Researcher: The target is an HD domain-containing protein from Streptomyces, possibly just one domain of it. The site is mostly helical, with hydrophobic residues such as Phe24 and Phe121 alongside the acidic Glu21 and Glu116.

Target: MRSYLFGCALFDLRSVPYDRELAFVAAVLHDLGLVEAYRTPTERFEVDGADAARRFLVGHRVPAERVEIVWDAIALHTDTGVATRKRPEIAMVSLGSGLDFSGNGLQQIPSETREEILAAFPRQGFKQDALSTILSLCRTKPLSTLMHPFAEVGRRHLPDFPVPTVEDLLLAAPFAD

Starting 63-residue minibinder: MSKKEKKLIEILEVFVDSESKEDLKEKLKEEFGFSDNIVKYFVKSYKKSFKDLLKDFLKELKK

Here is the predicted structure of the unmutated complex.
Amino acid sequence: MRSYLFGCALFDLRSVPYDRELAFVAAVLHDLGLVEAYRTPTERFEVDGADAARRFLVGHRVPAERVEIVWDAIALHTDTGVATRKRPEIAMVSLGSGLDFSGNGLQQIPSETREEILAAFPRQGFKQDALSTILSLCRTKPLSTLMHPFAEVGRRHLPDFPVPTVEDLLLAAPFAD
Amino acid sequence: MSKKEKKLIEILEVFVDSESKEDLKEKLKEEFGFSDNIVKYFVKSYKKSFKDLLKDFLKELKK
Repeated sequence: MRSYLFGCALFDLRSVPYDRELAFVAAVLHDLGLVEAYRTPTERFEVDGADAARRFLVGHRVPAERVEIVWDAIALHTDTGVATRKRPEIAMVSLGSGLDFSGNGLQQIPSETREEILAAFPRQGFKQDALSTILSLCRTKPLSTLMHPFAEVGRRHLPDFPVPTVEDLLLAAPFAD
Repeated sequence: MSKKEKKLIEILEVFVDSESKEDLKEKLKEEFGFSDNIVKYFVKSYKKSFKDLLKDFLKELKK
């Protein structure tokens, strides 16, 4: 809920129309890939979440164009550099969830609005809960973190973490140069 | 179930049970004590087009 509300607050500063119902559904569903029932053995959590949301929306006969907007909003939500170049519903999920995760953009939100959001939806140990979830992904599906920002958490906290860095991949490539 | 997941479920239940934007507004203020500023974000997103989907999602969350 905080991710949606922060996204709304950021976009209230803009004059760009967007589909609020579609953005709401995408924001509600965006962390499905973190739920064990929807985890696959191999995919990034954002792809697991996007695929789960697609199956759910297709099952409810949502038009294919709208299904793909939700898929993009969820699959891209951790890559703000890409997500913010797409339509408002996609950009909004990324900016709102990124604000809740790291505080990026918090200064743009009026202090009364941020206080009301946090009073309505307290964080209640969010930093430790988020870290625990990241470590669970690193333990249970380490290769899903390949070229993903969560790998650095696994490397820092898990002995013998098997995921190479981007530098390791580059230098180990079987080419003379 | 976490306290965060429980509050999400409760809000989605109110969303699904509401008959109009005005009904949603009244229920959110009464049940959660939300400010008009917070309530407006939910009311602006309210349409009937996804209610059946949200009902089935609630069933999955409660399992």

Modeller: All structures and binding effects here are computed, not measured. Each candidate is compared with the template, the best design so far. Mutated residues are the binder's, and the partners they touch are the target's.

Researcher: Could leucine 12 to aspartate, serine 35 to threonine and lysine 47 to tyrosine cost the binder some grip? Leu12 rests on Phe24 and Val28, Ser35 hydrogen-bonds to Glu116, and Lys47 touches Glu21.

Modeller: Yes, the predicted grip loosens greatly, and no reliable pose emerges. Putting a charge against a hydrophobic patch is the likeliest cause, though the mutations are not separated.

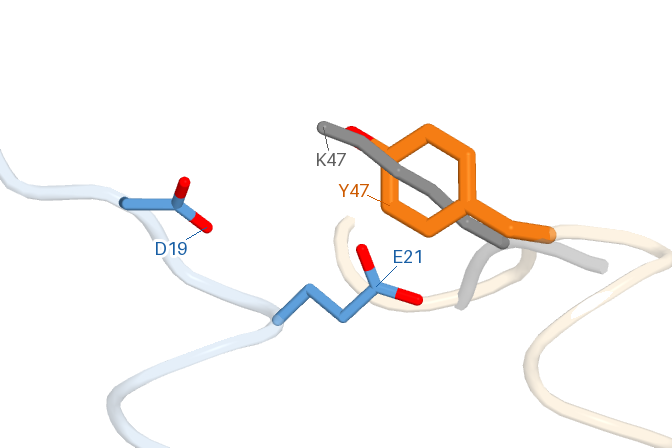
Lysine 47 to tyrosine near the target's Asp19 and Glu21, with the old side chain gray, the new orange and target residues blue. The close-ups each come from a single predicted structure, whose polar contacts are dashed; the description keeps to bonds found in a majority of the models.

Researcher: Would serine 45 to alanine, in helix 3 against Arg20 and Phe24, be a gain or a loss?

Modeller: A predicted gain, making this the template. Ala45 keeps the Phe24 contact, and the binder's Lys40 gains a salt bridge to Asp12. A helix-favouring methyl probably suits the ring better than a hydroxyl.

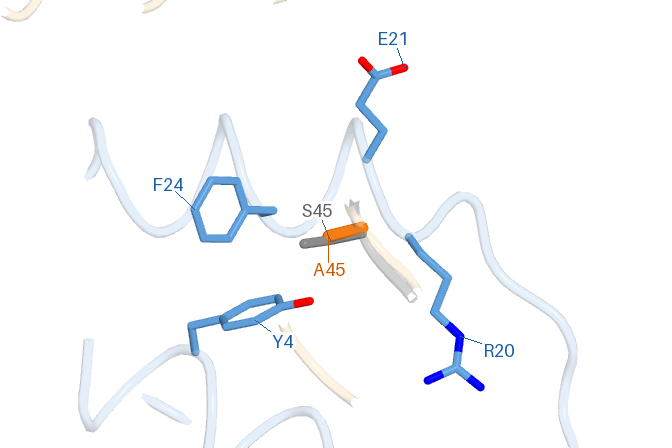
Serine 45 to alanine, with the target's Tyr4, Arg20, Glu21 and Phe24.

Researcher: Phe34, in a loop, lies against Ala120 and Phe121. Phenylalanine 34 to isoleucine would impair recognition. True?

Modeller: Not true; predicted recognition stays steady. Ile34 only grazes the target, but new contacts from helix 1 may compensate. The template keeps phenylalanine.

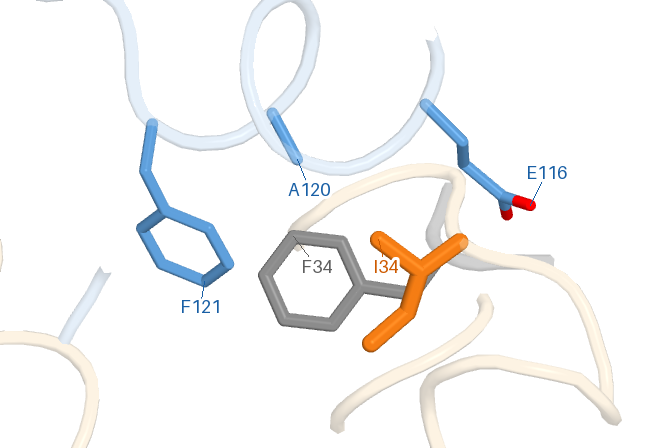
Phenylalanine 34 to isoleucine, with the target's Glu116, Ala120 and Phe121.

Researcher: Are serine 35 to asparagine, isoleucine 38 to asparagine and serine 49 to histidine favourable together? The serines bond to Glu116 and Glu21 respectively; Ile38 contacts Leu5, Glu116 and Ile117.

Modeller: No, strongly unfavourable in the prediction. All three new residues form hydrogen bonds, but Asn38 gives up the hydrophobic packing on Leu5 and Ile117, plausibly the main cost.

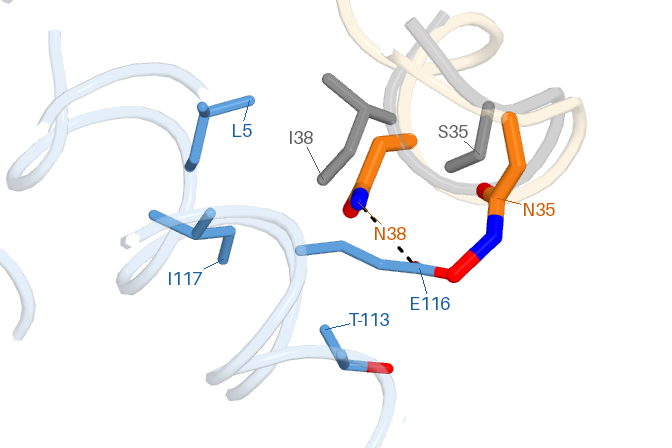
Isoleucine 38 and serine 35 to asparagine, with the target's Leu5, Thr113, Glu116 and Ile117.

Researcher: Could isoleucine 11 to phenylalanine, isoleucine 38 to valine and leucine 53 to valine weaken the grip? Ile11 touches Phe121, Ile38 sits as before, and Leu53 meets the target's Phe56, Leu57 and His60.

Modeller: No, the modelled grip tightens, and all three enter the template. Phe11 spans Met1, Phe24 and Phe121, Val38 adds Ala120, and Val53 lets go of Phe56. Fuller hydrophobic coverage may explain it, though the credit cannot be divided.

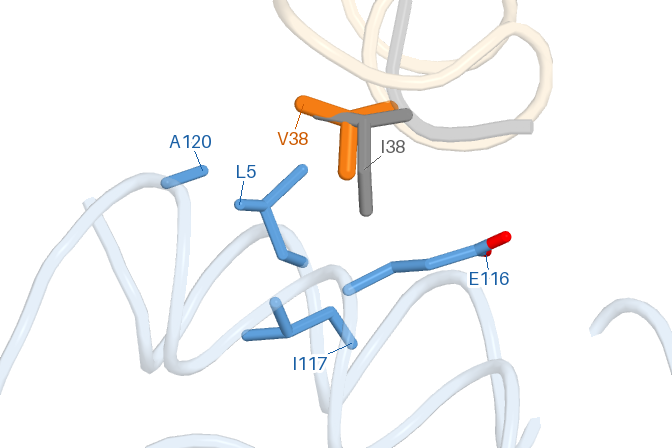
Isoleucine 38 to valine, with the target's Leu5, Glu116, Ile117 and Ala120.

Researcher: Is lysine 48 to serine a gain or a loss? This loop residue hardly reaches Glu21.

Modeller: Neither, by prediction, so the template stands. Serine is equally peripheral, which probably explains it.

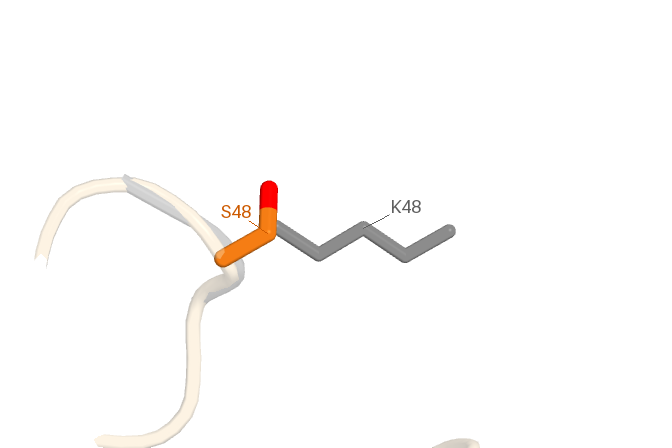
Lysine 48 to serine, with no target residue close enough to draw.

Researcher: Phenylalanine 15 to tyrosine, in helix 1 against Phe24, would impair recognition. True?

Modeller: Not true; computed recognition holds steady, and the template is unchanged. The ring still meets Phe24, and the hydroxyl finds no partner.

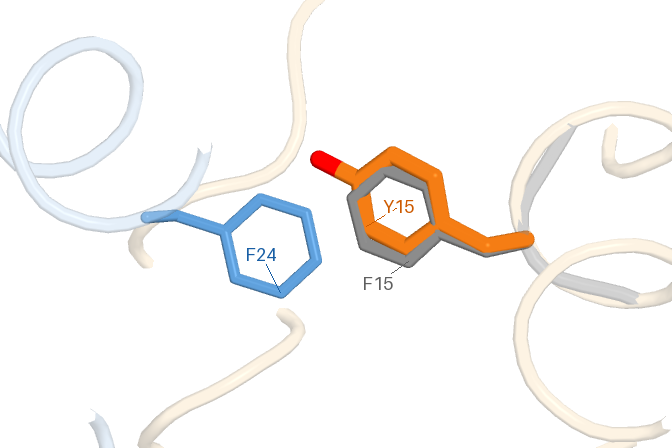
Phenylalanine 15 to tyrosine, with the target's Phe24.

Researcher: Are lysine 44 to methionine, serine 49 to leucine and valine 53 to leucine favourable? Lys44 lies against the like-charged Arg20, Ser49 bonds to Glu21 through backbone and side chain, and Val53 touches Leu57 and His60.

Modeller: No, the prediction is much worse. Met44 removes the repulsion and Leu53 regains Phe56, but Leu49 has no lasting contact. I suspect the lost Glu21 bonds.

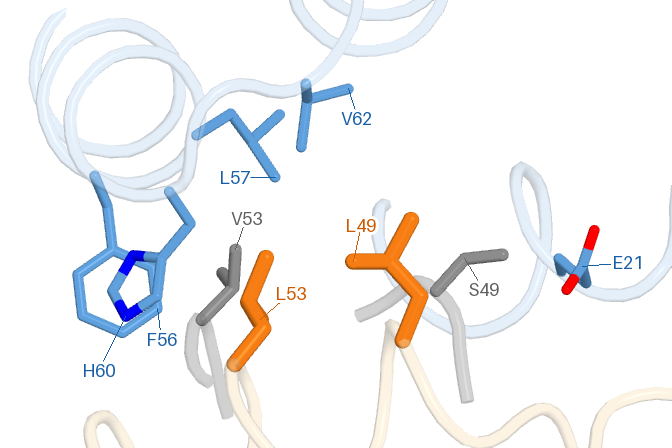
Valine 53 and serine 49 to leucine, with the target's Glu21, Phe56, Leu57, His60 and Val62.

Researcher: Could serine 49 to glycine, alone at that Glu21 contact, loosen the grip?

Modeller: No, the predicted grip stays as before. Glycine keeps the backbone bond, suggesting the hydroxyl is dispensable. The template retains serine.

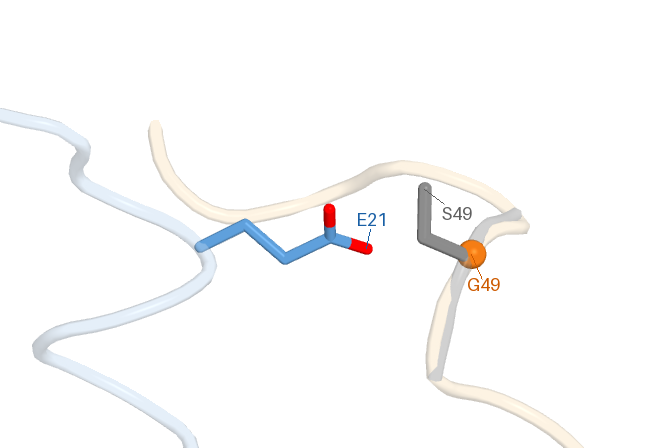
Serine 49 to glycine, with the target's Glu21.

Researcher: Would serine 35 to glutamate, at the hydrogen bond to Glu116, be a gain or a loss?

Modeller: Neither in the model, so it is not adopted. That bond goes, but the backbones of binder Asp36 and Asn37 now bond to Glu116, perhaps offsetting it.

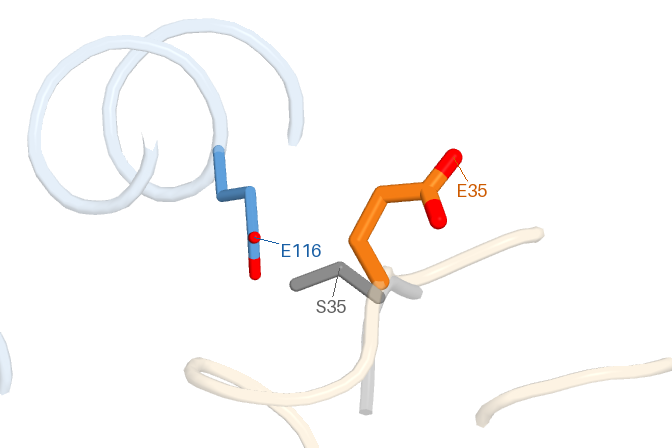
Serine 35 to glutamate, with the target's Glu116.

Researcher: Phe50, in a loop, contacts Glu21, Leu22, Val25, Leu57, Val62 and Arg66. Phenylalanine 50 to tyrosine would impair recognition. True?

Modeller: Not true; predicted recognition improves, giving a new template. Tyr50 keeps Glu21, Leu22, Val25 and Val62 but loses the others and a backbone bond to Glu21, so the contacts do not explain the gain.

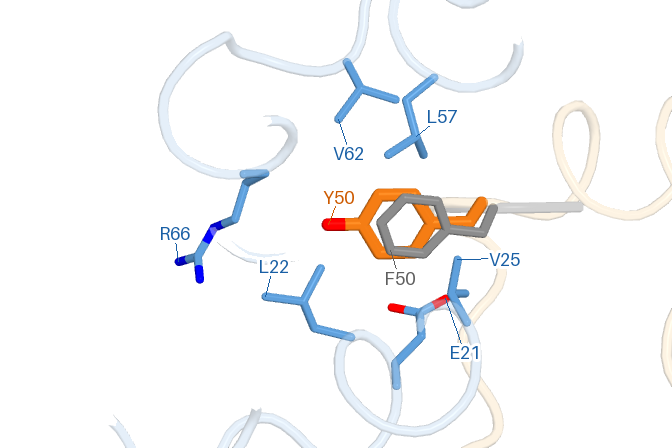
Phenylalanine 50 to tyrosine, with the target's Glu21, Leu22, Val25, Leu57, Val62 and Arg66.

Researcher: Are lysine 4 to arginine, lysine 7 to methionine and tyrosine 41 to arginine favourable? Lys4 binds Asp129 and the backbone of Arg123 and Gln124, Lys7 bonds to Ala120's backbone, and Tyr41 covers Leu5, Cys8 and Ala9.

Modeller: No, they are predicted to be unfavourable. Arg4 keeps those bonds, Met7 trades its bond for Phe121 packing, and Arg41 adds a salt bridge to Asp12. That largely nonpolar patch may prefer a ring, but no mutation is isolated.

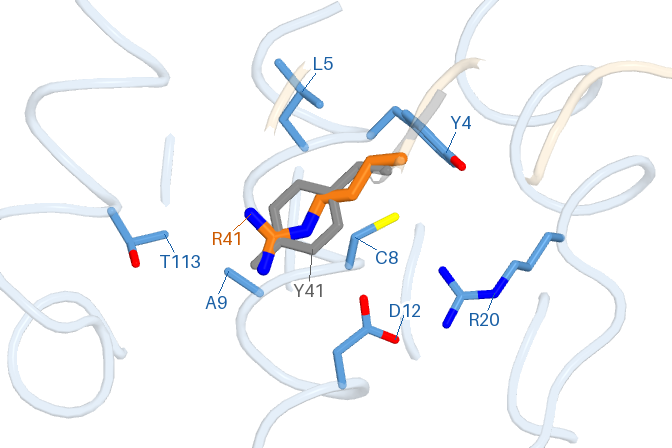
Tyrosine 41 to arginine, with target residues including Leu5, Cys8, Ala9 and Asp12.

Researcher: Could lysine 7 to glutamine, at that Ala120 bond, cost some grip?

Modeller: No, the computed grip is much the same, and the template stays. Gln7 leans on Phe121 instead, while binder Lys4 loses its polar links, hinting that they matter little.

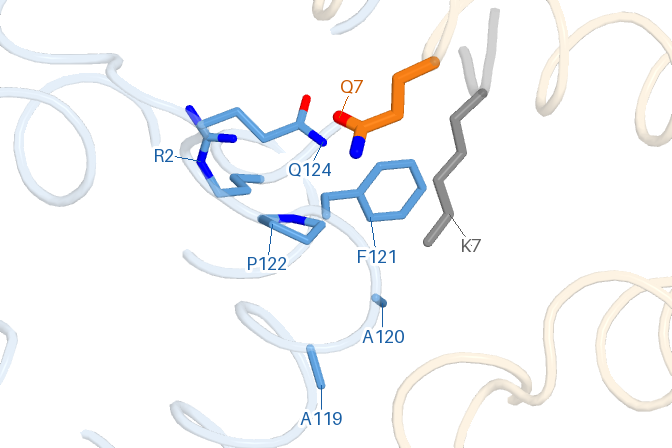
Lysine 7 to glutamine, with target residues including Ala120, Phe121, Pro122 and Gln124.

Researcher: Would alanine 45 to glycine, serine 49 to proline and aspartate 52 to serine be a gain or a loss? Ala45 touches Arg20 and Phe24, Ser49 holds Glu21, and Asp52 touches His60.

Modeller: A large predicted loss. Ser52 bonds to His60, but Gly45 loses its packing and may weaken the helix, while Pro49 lacks the amide hydrogen to bond with Glu21. Either could be responsible.

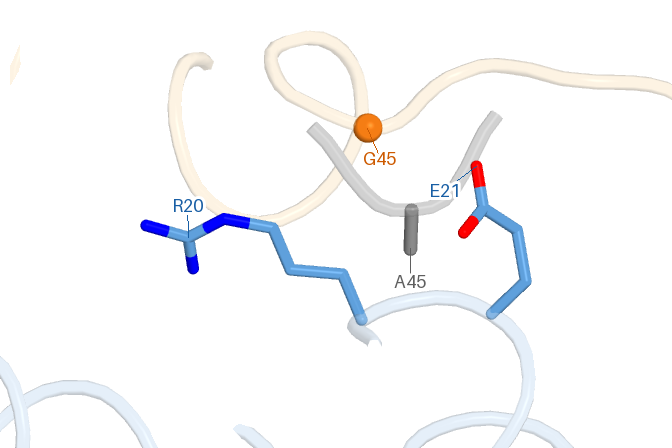
Alanine 45 to glycine by the target's Arg20 and Glu21, with the old binder laid onto the new pose.

Researcher: Lys4 reaches Arg123, Gln124 and Asp129, Ser49 holds Glu21, and Glu60 bonds to Tyr38. Lysine 4 to tyrosine, serine 49 to arginine and glutamate 60 to asparagine would impair recognition. True?

Modeller: Not true; modelled recognition is steady, and none is kept. Tyr4 bonds only to Met1's backbone, and Asn60 retains Tyr38. Arg49 preserves the backbone bond and adds salt bridges to Asp19 and Glu21, though near the like-charged Arg66. These effects may cancel.

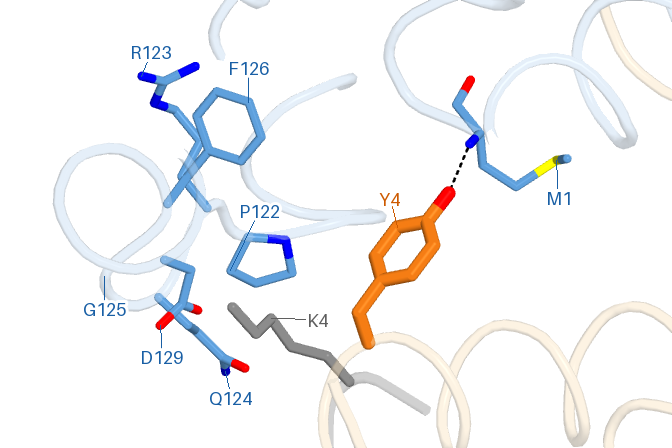
Lysine 4 to tyrosine, with target residues including Met1, Arg123, Gln124 and Asp129.

Researcher: Is lysine 4 to glutamine favourable, given the lysine's salt bridge to Asp129?

Modeller: Neutral by prediction, so the template stands. Gln4 keeps the bonds to the Arg123 and Gln124 backbone without the bridge, so the charge seems optional.

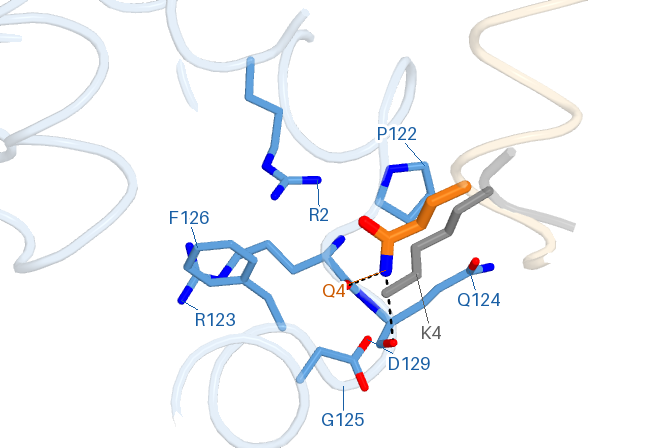
Lysine 4 to glutamine, with target residues including Arg123, Gln124 and Asp129.

Researcher: Could tyrosine 50 to tryptophan, among Glu21, Leu22, Val25 and Val62, cost some grip?

Modeller: Yes, the predicted grip loosens sharply. Trp50 swaps Leu22 for the target's Leu57, and distant helix 1 loses hydrogen bonds. The bulkier ring may shift the whole binder.

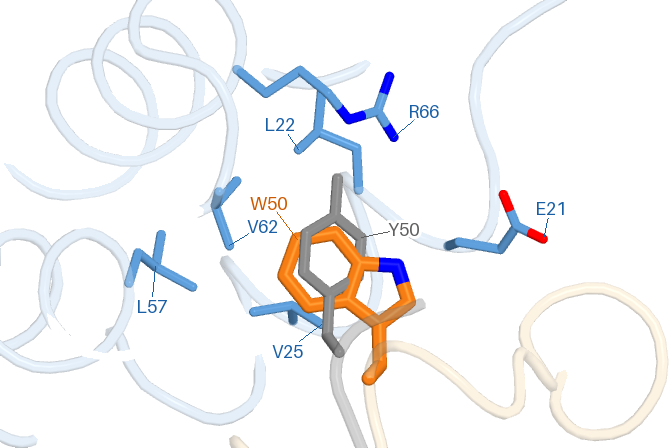
Tyrosine 50 to tryptophan, with the target's Glu21, Leu22, Val25, Leu57, Val62 and Arg66.

Researcher: Would lysine 7 to glutamine, asparagine 37 to arginine and phenylalanine 57 to leucine be a gain or a loss? Lys7 bonds to Ala120, Asn37 to Glu116, and Phe57 in helix 4 covers Val28, Leu29 and Leu32.

Modeller: A predicted gain, and all three are kept. Gln7 bonds to Pro122's backbone and Gln124, Arg37 bonds to Thr113 and forms a salt bridge with Glu116, and the binder's Leu57 trades Val28 for Phe56. Gln7 alone is neutral, so the benefit probably involves the other two.

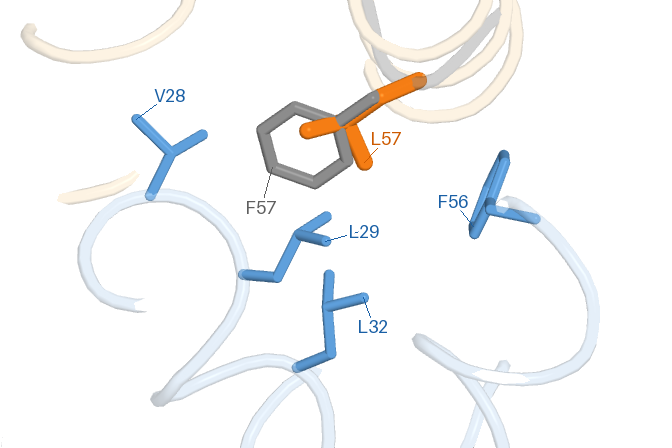
Phenylalanine 57 to leucine, with the target's Val28, Leu29, Leu32 and Phe56.

Researcher: Which design is best overall?

Modeller: That last candidate, predicted to bind far better than the start, with a confidently modelled interface: MSKKEKQLIEFLEVFVDSESKEDLKEKLKEEFGFSDRVVKYFVKAYKKSYKDVLKDLLKELKK

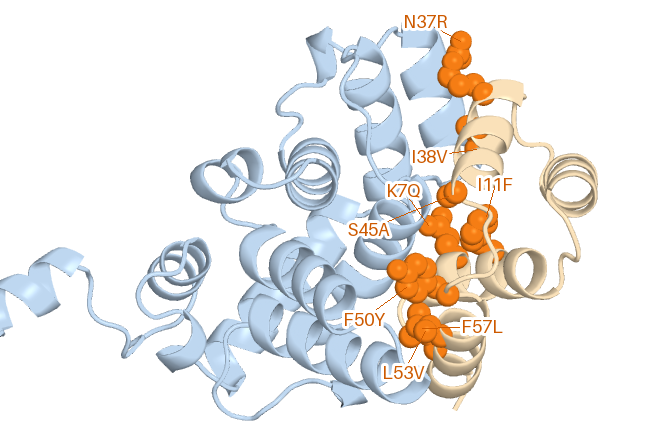
The final complex, target pale blue and binder pale orange, with side chains that differ from the start as orange spheres.

Researcher: What does this target want from a binder?

Modeller: The predictions favour hydrophobic coverage bordered by polar contacts. On the binder, that means aromatics at 11, 15 and 42 around the target's Phe24, alanine at 45, and tyrosine at 41 and 50. Aliphatic side chains suit 38, 53 and 57, with arginine at 37 facing the target's Glu116 and a backbone bond from 49 to its Glu21. Binder positions 4, 34 and 48 appear tolerant.

They disfavour tryptophan at 50. With less certainty, because these mutations come in groups, they also disfavour polar residues at 12 or 38, arginine at 41, glycine at 45, and leucine or proline at 49.